# Substitutions in an antibody Fv against Cx9C motif-containing protein 4

The target was mitochondrial Cx9C motif-containing protein 4 from Schizosaccharomyces pombe.

Target sequence: MVDCQKEACNLQSCIQRNQYNQGNCEKFVNDLLLCCKRWYDKNSLTGNEAPHTCPELKPLLRQLSSRNLT

Starting Fv, numbered sequentially along each chain: VH: EVQLVQSGAEVKKPGSSVKVSCKASGYSFTYYWMHWVRQAPGQGLEWIGEIYPRSGNTKYNQKFKDRATLTVDKSTSTAYMELSSLRSEDTAVYYCARGQFTLWGFALAVWGQGTLVTVSS VL: DIQMTQSPSSVSASVGDRVTITCKASQSVSSYLAWYQQKPGKSPKLLIYKAGNLQSGVPSRFSDSGSGTDFTLTISSLQPEDFATYFCQQDYDDPLTFGGGTKVEIK

A model of the two together, with the target as the first chain:
């Protein structure tokens, strides 16, 4: 089951080490966003609530597109 | 401190183009979306589009898709908005604005001072 | 496009008054809503992002409520520096869209 908690924890750790400057944590941001996309791909028809660590689908897709992560 | 400093006011004729610059300082330029928003005199705010400087990828309000071009120069931390085929209704203050990075939205946390573009015959 | 409708277009108020401004979206924007303040001749200033999150440096007399389509901005006790125009903005879907604004004037 994909819940993206590991990716969220990795990003949070990076942000703390970098004084809450998310710009230095780009890899971990991308990892979390891609994990959330996989969750939506697997669960689009299940009715399950997305993890609290994930954006809503439309904002998520906007982020992925801009980052070339489609 | 984070600052966005825009180029000066411009007076243009219909049918011409304008290119507004927005120089960023005080933050890591390539990791934050840059947005462009305009405000006609006495009117509300209208989103033109955005660019992610790291990738160069753009998104445009469909209203401006064929006339607006957003670019960046990463070496000078400067964003540009070019609007072509100008008409009188394009008279407005044009703002650059940096998105507040959150995983869940693109609120516009830092704004440039605005650039008045006047289009008159 | 998601249409954002603000009301009222203006309000006259006195220092100390409670002021409430509403913003309605034509379709759900979940909690992806921001509020801005703009004074004459100045750039907009972000007050609240992702509904309920107060921007750093913004006084606690500013708050918001709502989710989905119906949102409010409240100034609990109006101060002299709060006379300005206020805009809502959805950042849920392209294109980003703003409400028409609400001017808060001195009575």
């Amino acid at each position: 089951m994909v819940d993206c908690q590991k990716e969220a924890c990795n990003l949070q750790s990076c942000i703390q080490r970098n004084q809450y400057n998310q710009g230095n944590c780009e890899k971990f941001v991308n990892d979390l966003l891609l994990c959330c996309k996989r969750w939506y791909d697997k669960n689009s028809l299940t009715g399950n609530e997305a993890p609290h660590t994930c954006p809503e689908l439309k904002p998520l897709l906007r982020q992925l597109s801009s980052r070339n992560l489609t | 401190e984070v600052q966005l400093v825009q180029s000066g006011a411009e007076v243009k004729k219909p049918g011409s183009s304008v290119k507004v610059s927005c120089k960023a300082s005080g933050y890591s330029f390539t990791y934050y979306w840059m947005h462009w928003v305009r405000q006609a005199p006495g009117q509300g705010l209208e989103w033109i589009g955005e660019i992610y400087p790291r990738s160069g990828n753009t998104k445009y309000n469909q209203k401006f898709k064929d006339r607006a071009t957003l670019t960046v120069d990463k070496s000078t931390s400067t964003a540009y908005m070019e609007l072509s085929s100008l008409r009188s209704e394009d008279t407005a203050v044009y703002y650059c604005a940096r998105g507040q990075f959150t995983l869940w939205g693109f609120a516009l946390a830092v704004w440039g001072q605005g650039t008045l573009v006047t289009v008159s015959s | 496009d998601i249409q954002m409708t603000q009301s009222p277009s203006s309000v006259s108020a006195s220092v100390g008054d409670r002021v409430t401004i509403t913003c309605k979206a034509s379709q759900s924007v979940s909690s992806y809503l921001a509020w801005y303040q703009q004074k004459p001749g100045k750039s907009p200033k972000l007050l609240i992002y992702k509904a309920g999150n107060l921007q750093s440096g913004v006084p606690s007399r500013f708050s918001d409520s709502g989710s989905g389509t119906d949102f409010t901005l409240t100034i609990s006790s109006l101060q002299p520096e709060d006379f300005a125009t206020y805009f809502c903005q959805q950042d849920y879907d392209d294109p980003l869209t703003f409400g028409g604004g609400t001017k808060v004037e001195i009575k």

All structures and outcomes below were computed predictions, and none was tested by experiment.

## 1. VH Y32Q and F101Q

VH Y32Q and F101Q likely made the Fv a looser binder in the model than the starting design, which remained the incumbent. In CDR-H3, VH Phe101 had packed against target Gln22, whereas glutamine only grazed target Tyr20 and Gln22. VH position 32 was peripheral with either side chain. Lost aromatic packing may have outweighed new contacts from VH Leu103 and Trp104.

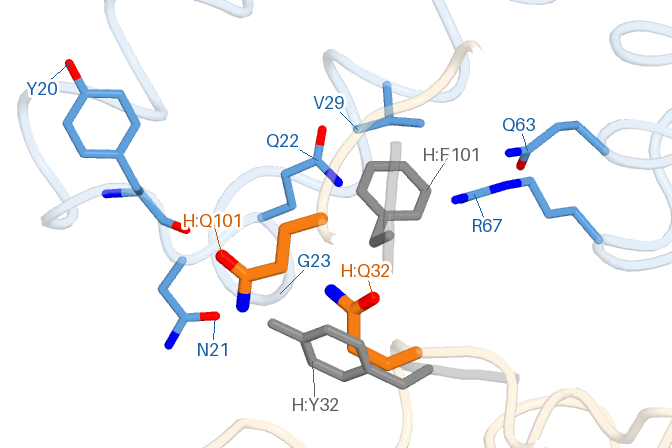
VH F101Q and Y32Q near target Tyr20, Gln22 and Gly23, with old side chains gray, new ones orange and target residues blue. Dashes in these pictures mark polar contacts in a single prediction; some don't hold up in repeat predictions, and the text doesn't count them.

## 2. VH T102I and L103F

The VH T102I/L103F candidate was expected to bind about as well as the incumbent, which stayed. VH Ile102 packed against target Leu33 and Gln63, replacing a backbone hydrogen bond to that glutamine. VH Phe103 settled against target Leu11 and Leu32, which leucine had only brushed. Losses elsewhere, including VH Phe101 against target Gln22, perhaps cancelled the added hydrophobic contact.

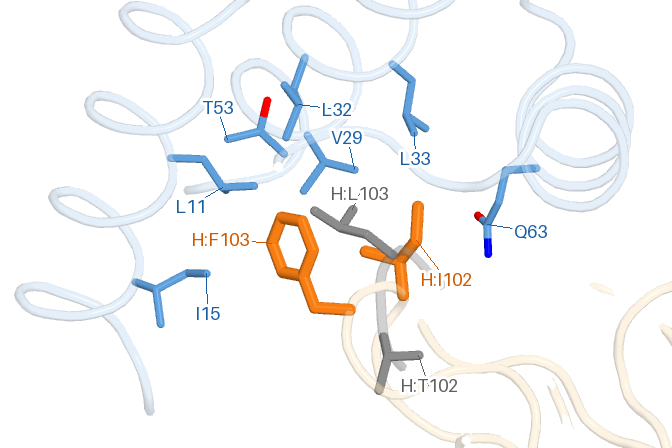
VH T102I and L103F near target Leu11, Leu32, Leu33 and Gln63.

## 3. VH R54K, T102I, L103F and W104G

The Fv was changed by VH R54K, T102I, L103F and W104G, with no net effect on predicted binding. VH Lys54 added a salt bridge to target Glu26, VH Ile102 met target Val29, and VH Phe103 met target Leu11, Leu32 and Thr53. Glycine, however, gave up the packing of VH Trp104 against target Pro55, possibly offsetting those gains. Nothing was carried forward.

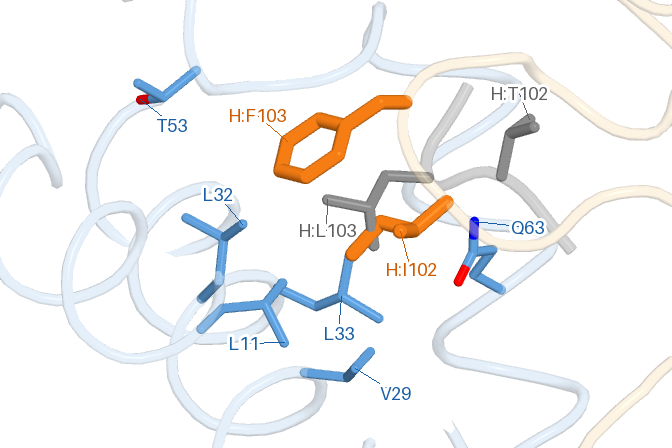
VH T102I and L103F near target Leu11, Val29, Leu32 and Thr53.

## 4. VH W33F, P53T, Q100N and W104Y

The VH W33F/P53T/Q100N/W104Y candidate, built from the incumbent, was predicted to be neither stronger nor weaker and was set aside. VH Phe33 still lay against target Gln63 and Ser66 but lacked tryptophan's hydrogen bond to that serine. VH Tyr104 lost the packing against target Pro55. In possible compensation, VH Asn100 gained a hydrogen bond to target Arg67. VH position 53 stayed out of contact.

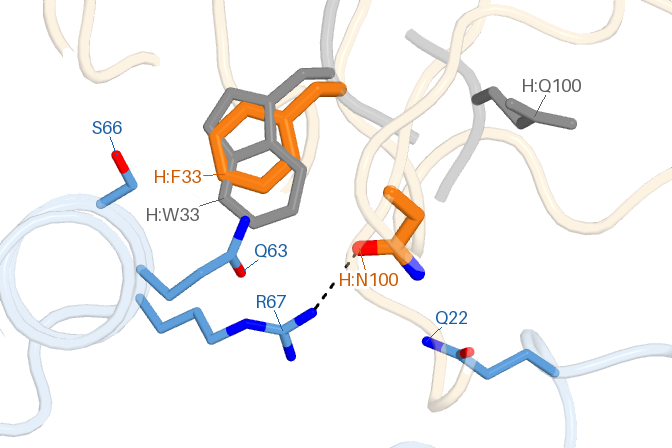
VH W33F and Q100N near target Gln63, Ser66 and Arg67.

## 5. VH W33Y and R54K

Binding was modelled for VH W33Y with R54K, and the result was a slight gain, making this candidate the incumbent. In CDR-H1, VH Tyr33 kept tryptophan's packing and hydrogen bond with target Ser66, though the smaller ring no longer packed against target Gln63 or Arg67. VH Lys54 lost arginine's contact with target Glu26, while VH Ser28 gained a hydrogen bond to target Asn21. These contacts did not clearly explain the gain.

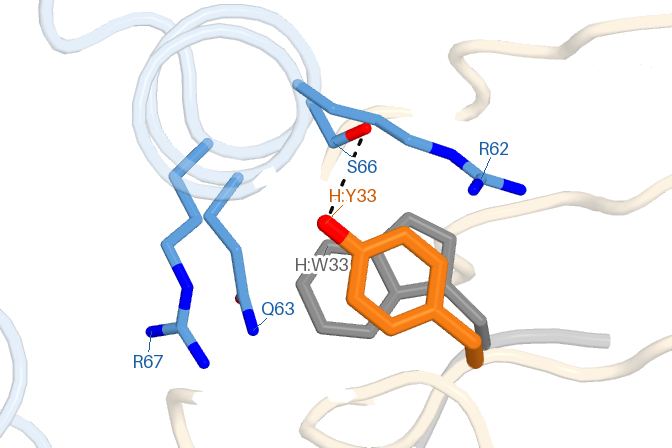
VH W33Y near target Gln63, Ser66 and Arg67.

## 6. VH Y32T and E50W

Versus the incumbent, the VH Y32T/E50W candidate was predicted to be an equally good binder, and it was not kept. VH Trp50 exchanged glutamate's salt bridge with target Arg62 for packing against target Ser66. The arginine found hydrogen bonds to the backbones of VH Trp104 and VL Asp91, which may have compensated. VH Thr32 lost a marginal contact with target Gln22.

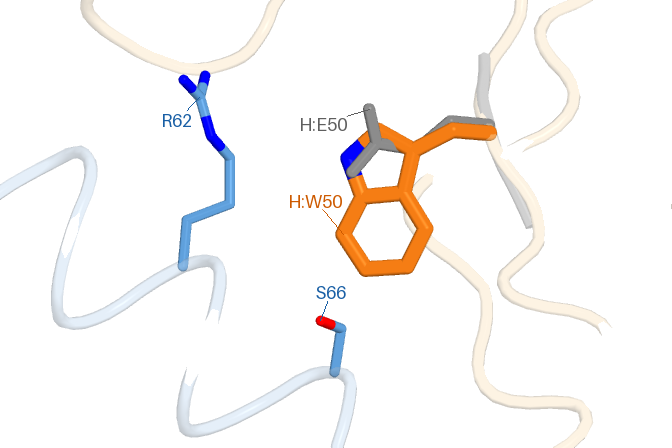
VH E50W near target Arg62 and Ser66.

## 7. VH Y31T, Y52D and F106N with VL Y92T

VH Y31T, Y52D and F106N with VL Y92T made the Fv a far looser predicted binder than the incumbent, which stayed. No reliable pose emerged. VH Tyr31 had covered target Gly23 and Glu26, and VH Tyr52 had hydrogen-bonded to target Glu26 and Arg67. VH Phe106 and VL Tyr92 had both packed around target Pro59. Small polar side chains presumably could not replace so much aromatic surface.

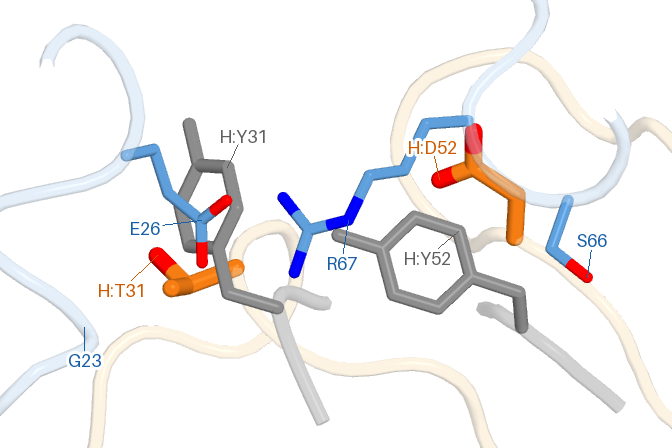
VH Y31T and Y52D with target Gly23, Glu26, Ser66 and Arg67.

## 8. VH W104M with VL D91Y

The candidate carrying VH W104M and VL D91Y was expected to bind less tightly than the incumbent and was dropped. Methionine kept tryptophan's packing against target Cys54 and Pro55 but not Thr53. VL Tyr91 lost aspartate's faint contact with target Arg62, and the hydrogen bond from VH Tyr33 to target Ser66 disappeared. Removing a negative charge near the arginine may have contributed.

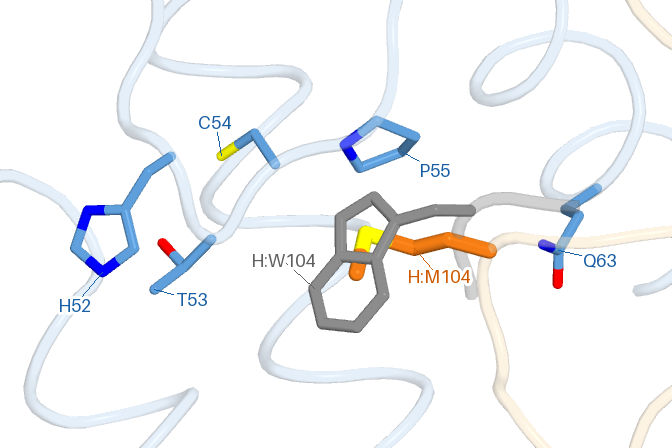
VH W104M near target Thr53, Cys54 and Pro55.

## 9. VH F101I and W104M

The Fv was changed by VH F101I and W104M, and no net effect on computed binding followed. VH Ile101 retained packing against target Ile15 and Gln22, exchanging target Leu11 and Val29 for Tyr20. VH Met104 held no lasting contact. Alongside candidate 1, this suggested that hydrophobicity mattered more than a ring at VH position 101. The incumbent stayed.

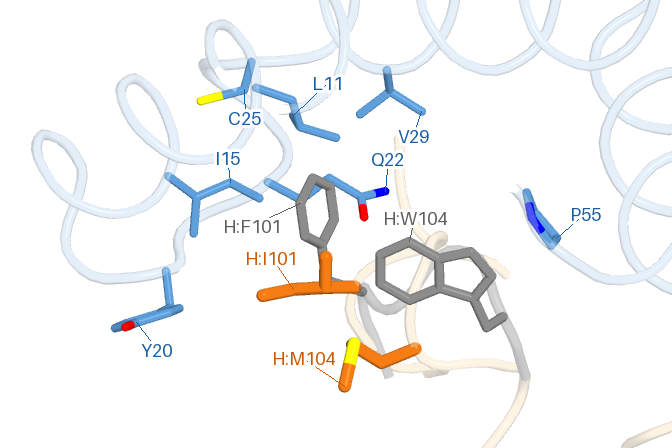
VH F101I and W104M with target Ile15, Tyr20, Gln22 and Pro55.

## 10. VH A107G with VL D94E

The candidate with VH A107G and VL D94E was built from the incumbent, and as the stronger predicted binder it took over. In CDR-L3, the longer glutamate packed against target Arg62, which aspartate had scarcely reached. VH position 107 made no contact either way, though glycine may have let CDR-H3 adjust. VH Tyr33 switched its hydrogen bond from target Ser66 to Arg67, and VH Lys59 gained one to target Ser65. Neither substitution could be credited alone.

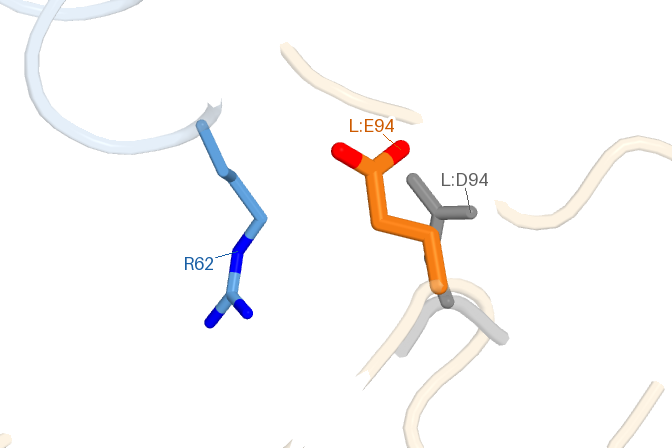
VL D94E beside target Arg62.

## 11. VH Y33D and G99A

Binding was modelled for VH Y33D with G99A, and the result was a probable loss relative to the incumbent, which stayed. VH Asp33 hydrogen-bonded to target Gln63 but surrendered tyrosine's packing against target Ser66 and its bond to target Arg67. VH position 99 remained out of contact. A short carboxylate seemed a poor exchange for a ring that both packed and bonded.

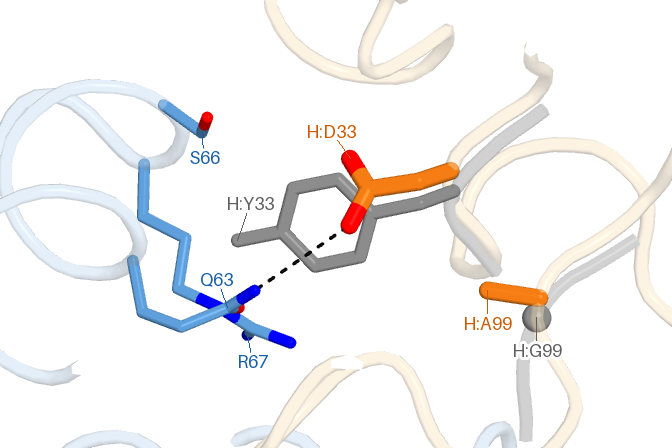
VH Y33D and G99A with target Gln63, Ser66 and Arg67.

## 12. VH Y33F and W104Y with VL D93S and E94D

Versus the incumbent, the candidate combining VH Y33F and W104Y with VL D93S and E94D was predicted to be weaker and was dropped. Lacking the hydroxyl, VH Phe33 lost the hydrogen bond to target Arg67, and neutral VL Ser93 lost the salt bridge to target Lys58. These losses may have outweighed the salt bridge that VL Asp94 formed with target Arg62. VH Tyr104 found no stable partner.

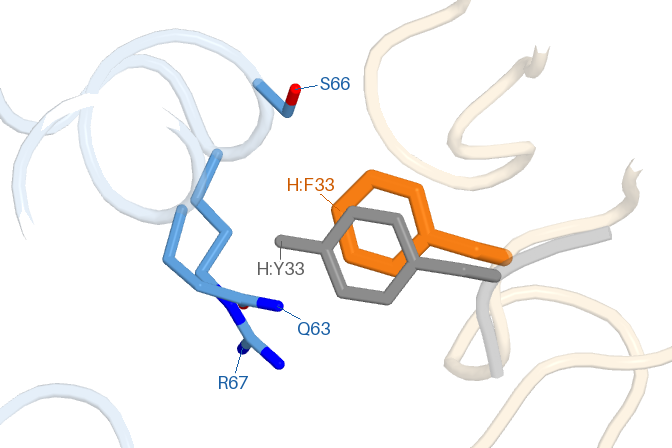
VH Y33F near target Gln63, Ser66 and Arg67.

## 13. VH Y31N and Y52T with VL D91Q and E94Q

VH Y31N and Y52T with VL D91Q and E94Q made the modelled Fv a far looser binder than the incumbent, which stayed. The pose was too uncertain to assign new contacts. The substitutions removed both tyrosines bordering target Glu26 and neutralized two acidic residues near target Arg62, plausibly weakening two parts of the site at once.

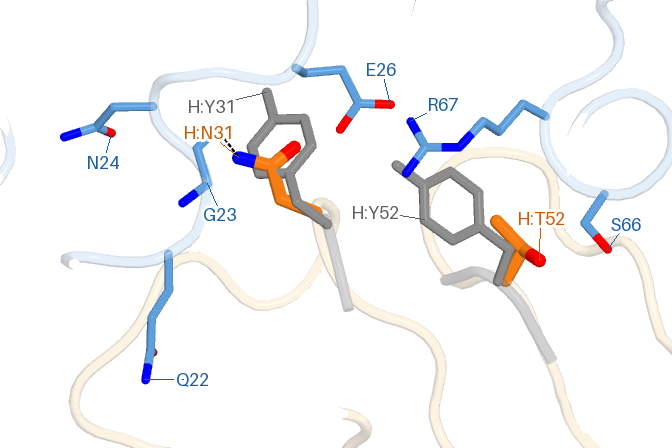
VH Y31N and Y52T with target Gly23, Glu26, Ser66 and Arg67.

## 14. VH Y31K, K59Y and W104Y with VL L96E

The candidate carrying VH Y31K, K59Y and W104Y with VL L96E was expected to bind far less tightly than the incumbent and was discarded. It could not be placed reliably. VH Tyr31 had rested against target Gly23 and Glu26, and VH Lys59 had bonded to target Ser65, while the other two positions made only glancing contacts. As in candidates 7 and 13, losing VH Tyr31 was a suspect, though never isolated.

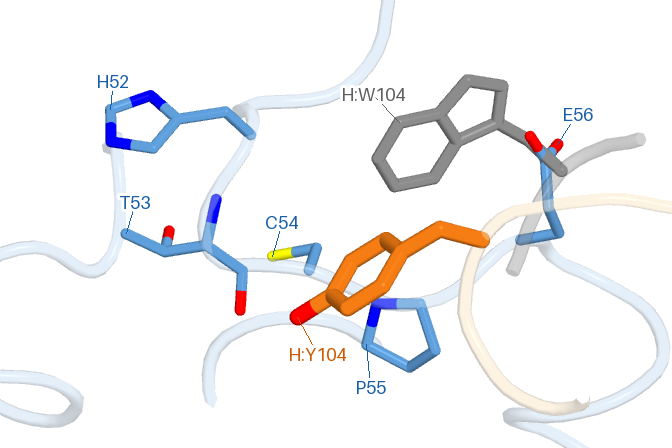
VH W104Y near target Thr53, Cys54 and Pro55, with the old binder superimposed on the new pose.

## 15. VH Y33E, K54G, S55T and G99A

The Fv was changed by VH Y33E, K54G, S55T and G99A, and the prediction was probable impairment, so the incumbent stayed. Like aspartate earlier, VH Glu33 bonded to target Gln63 in place of tyrosine's contacts. The salt bridge between VH Glu50 and target Arg62 also disappeared. VH Thr55 added packing against target Arg67 and Asn68, apparently too little to compensate. VH Gly54 and Ala99 made no lasting contact.

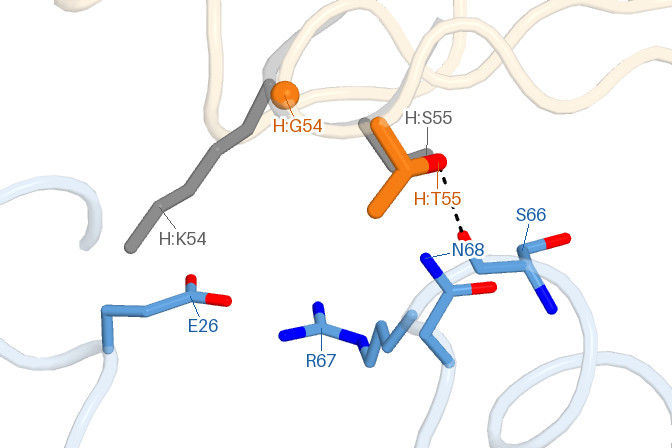
VH S55T and K54G near target Glu26, Ser66, Arg67 and Asn68.

## 16. VH N57L and K59M

The VH N57L/K59M candidate, built from the incumbent, was computed to be neither stronger nor weaker and was not kept. VH Leu57 packed against target Ser66 and Asn68 without asparagine's hydrogen bonds, and VH Met59 lost lysine's bond to target Ser65. These CDR-H2 bonds may have been worth little, as is common where water can satisfy the same groups.

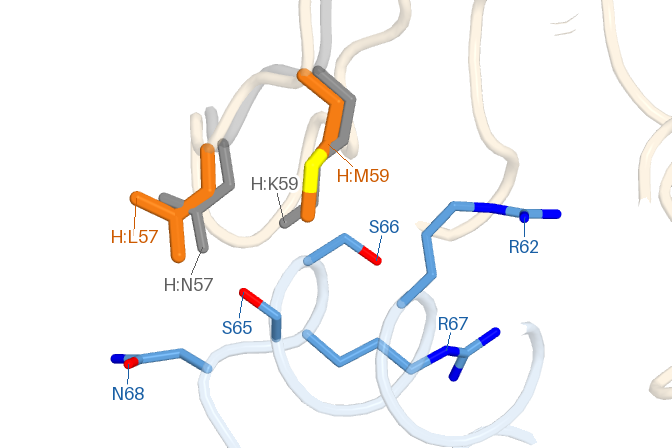
VH N57L and K59M near target Ser65, Ser66 and Asn68.

## 17. VH S55T, G99A, T102I and L103F

Binding was modelled for VH S55T, G99A, T102I and L103F, and the result was a gain over the incumbent, so all four were kept. VH Thr55 preserved serine's hydrogen bond to the target Ser66 backbone and, with its extra methyl group, packed against target Arg67 and Asn68. VH Ala99 made no contact, and VH Ile102 only skimmed target Ile15 and Val29. VH Phe103 gave up leucine's contacts with target Val29, Leu32, Leu33 and Gln63, while VH Trp104 gained packing against the last two.

CDR-H3 thus appeared to rearrange, presenting tryptophan to the hydrophobic patch. Each substitution had appeared earlier in candidates that brought no gain, so the benefit probably depended on the combination or its background.

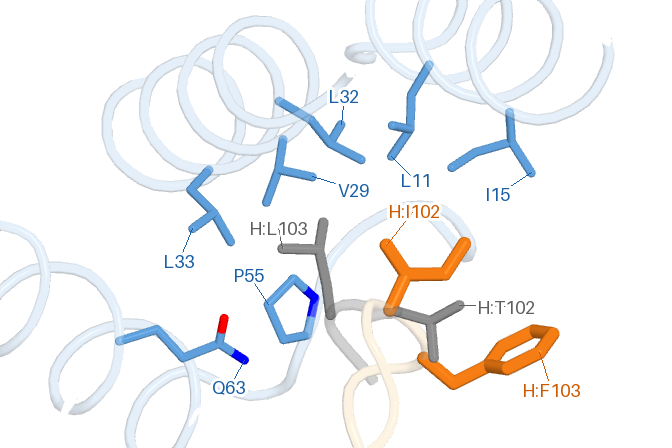
VH T102I and L103F with target Ile15, Val29, Leu32, Leu33 and Gln63.

## 18. VH G105E with VL L96F

Versus the incumbent, the candidate with VH G105E and VL L96F was predicted to be an equally good binder and was not adopted. The larger VL Phe96 packed against target Arg62, which leucine had only grazed, but that arginine lost its salt bridge to VH Glu50, possibly an even trade. VH position 105 stayed out of contact.

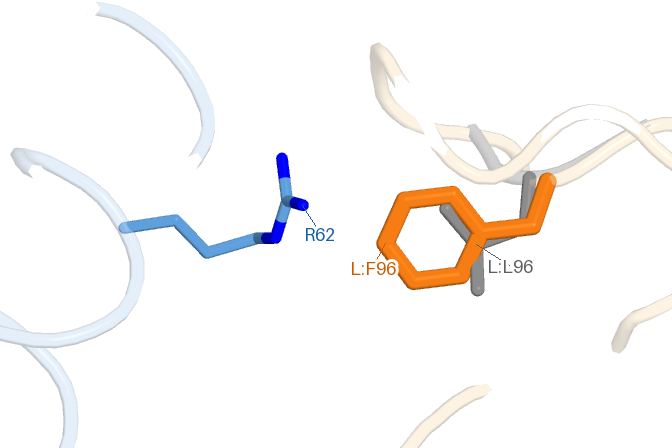
VL L96F beside target Arg62.

## The final design and what the predictions favored

Candidate 17 was the best overall, with a confidently modelled interface and far better predicted binding than the start. It carried VH W33Y, R54K, S55T, G99A, T102I, L103F and A107G, plus VL D94E.

Final sequence: VH: EVQLVQSGAEVKKPGSSVKVSCKASGYSFTYYYMHWVRQAPGQGLEWIGEIYPKTGNTKYNQKFKDRATLTVDKSTSTAYMELSSLRSEDTAVYYCARAQFIFWGFGLAVWGQGTLVTVSS VL: DIQMTQSPSSVSASVGDRVTITCKASQSVSSYLAWYQQKPGKSPKLLIYKAGNLQSGVPSRFSDSGSGTDFTLTISSLQPEDFATYFCQQDYDEPLTFGGGTKVEIK

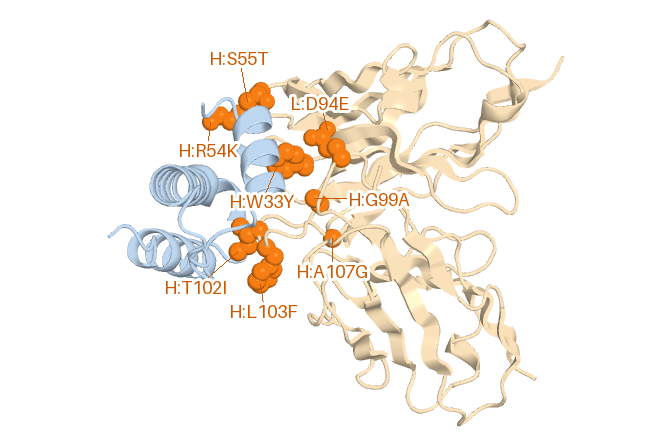
The final complex, with the target pale blue, the binder pale orange and side chains differing from the start as orange spheres.

The predictions favored an aromatic interface. Tyrosines suited VH positions 31, 33 and 52, where rings packed and the latter two also hydrogen-bonded, around target Glu26, Ser66 and Arg67. Hydrophobic bulk at VH Phe101 and Trp104 covered the helical patch of target Ile15, Val29, Leu32 and Leu33, although earlier designs tolerated some replacements there. VH Phe106 lay against target Arg62 and Gln63, and VL Tyr32 and Tyr92 against target Glu56 and Pro59.

Around these rings, the favored design matched charges: VL Asp93 with target Lys58, VH Glu50 and VL Glu94 with target Arg62, and VH Lys54 with target Glu26. Threonine fitted VH position 55, while VH positions 50, 57 and 59 accepted hydrophobic residues without benefit.

Since substitutions always came in groups, individual roles remained inferences. The predictions argued against glutamine at VH position 101, against neutralizing the acidic residues of CDR-L3, and probably against acids at VH position 33. Above all, they disfavored combinations that removed VH Tyr31, with or without VH Tyr52.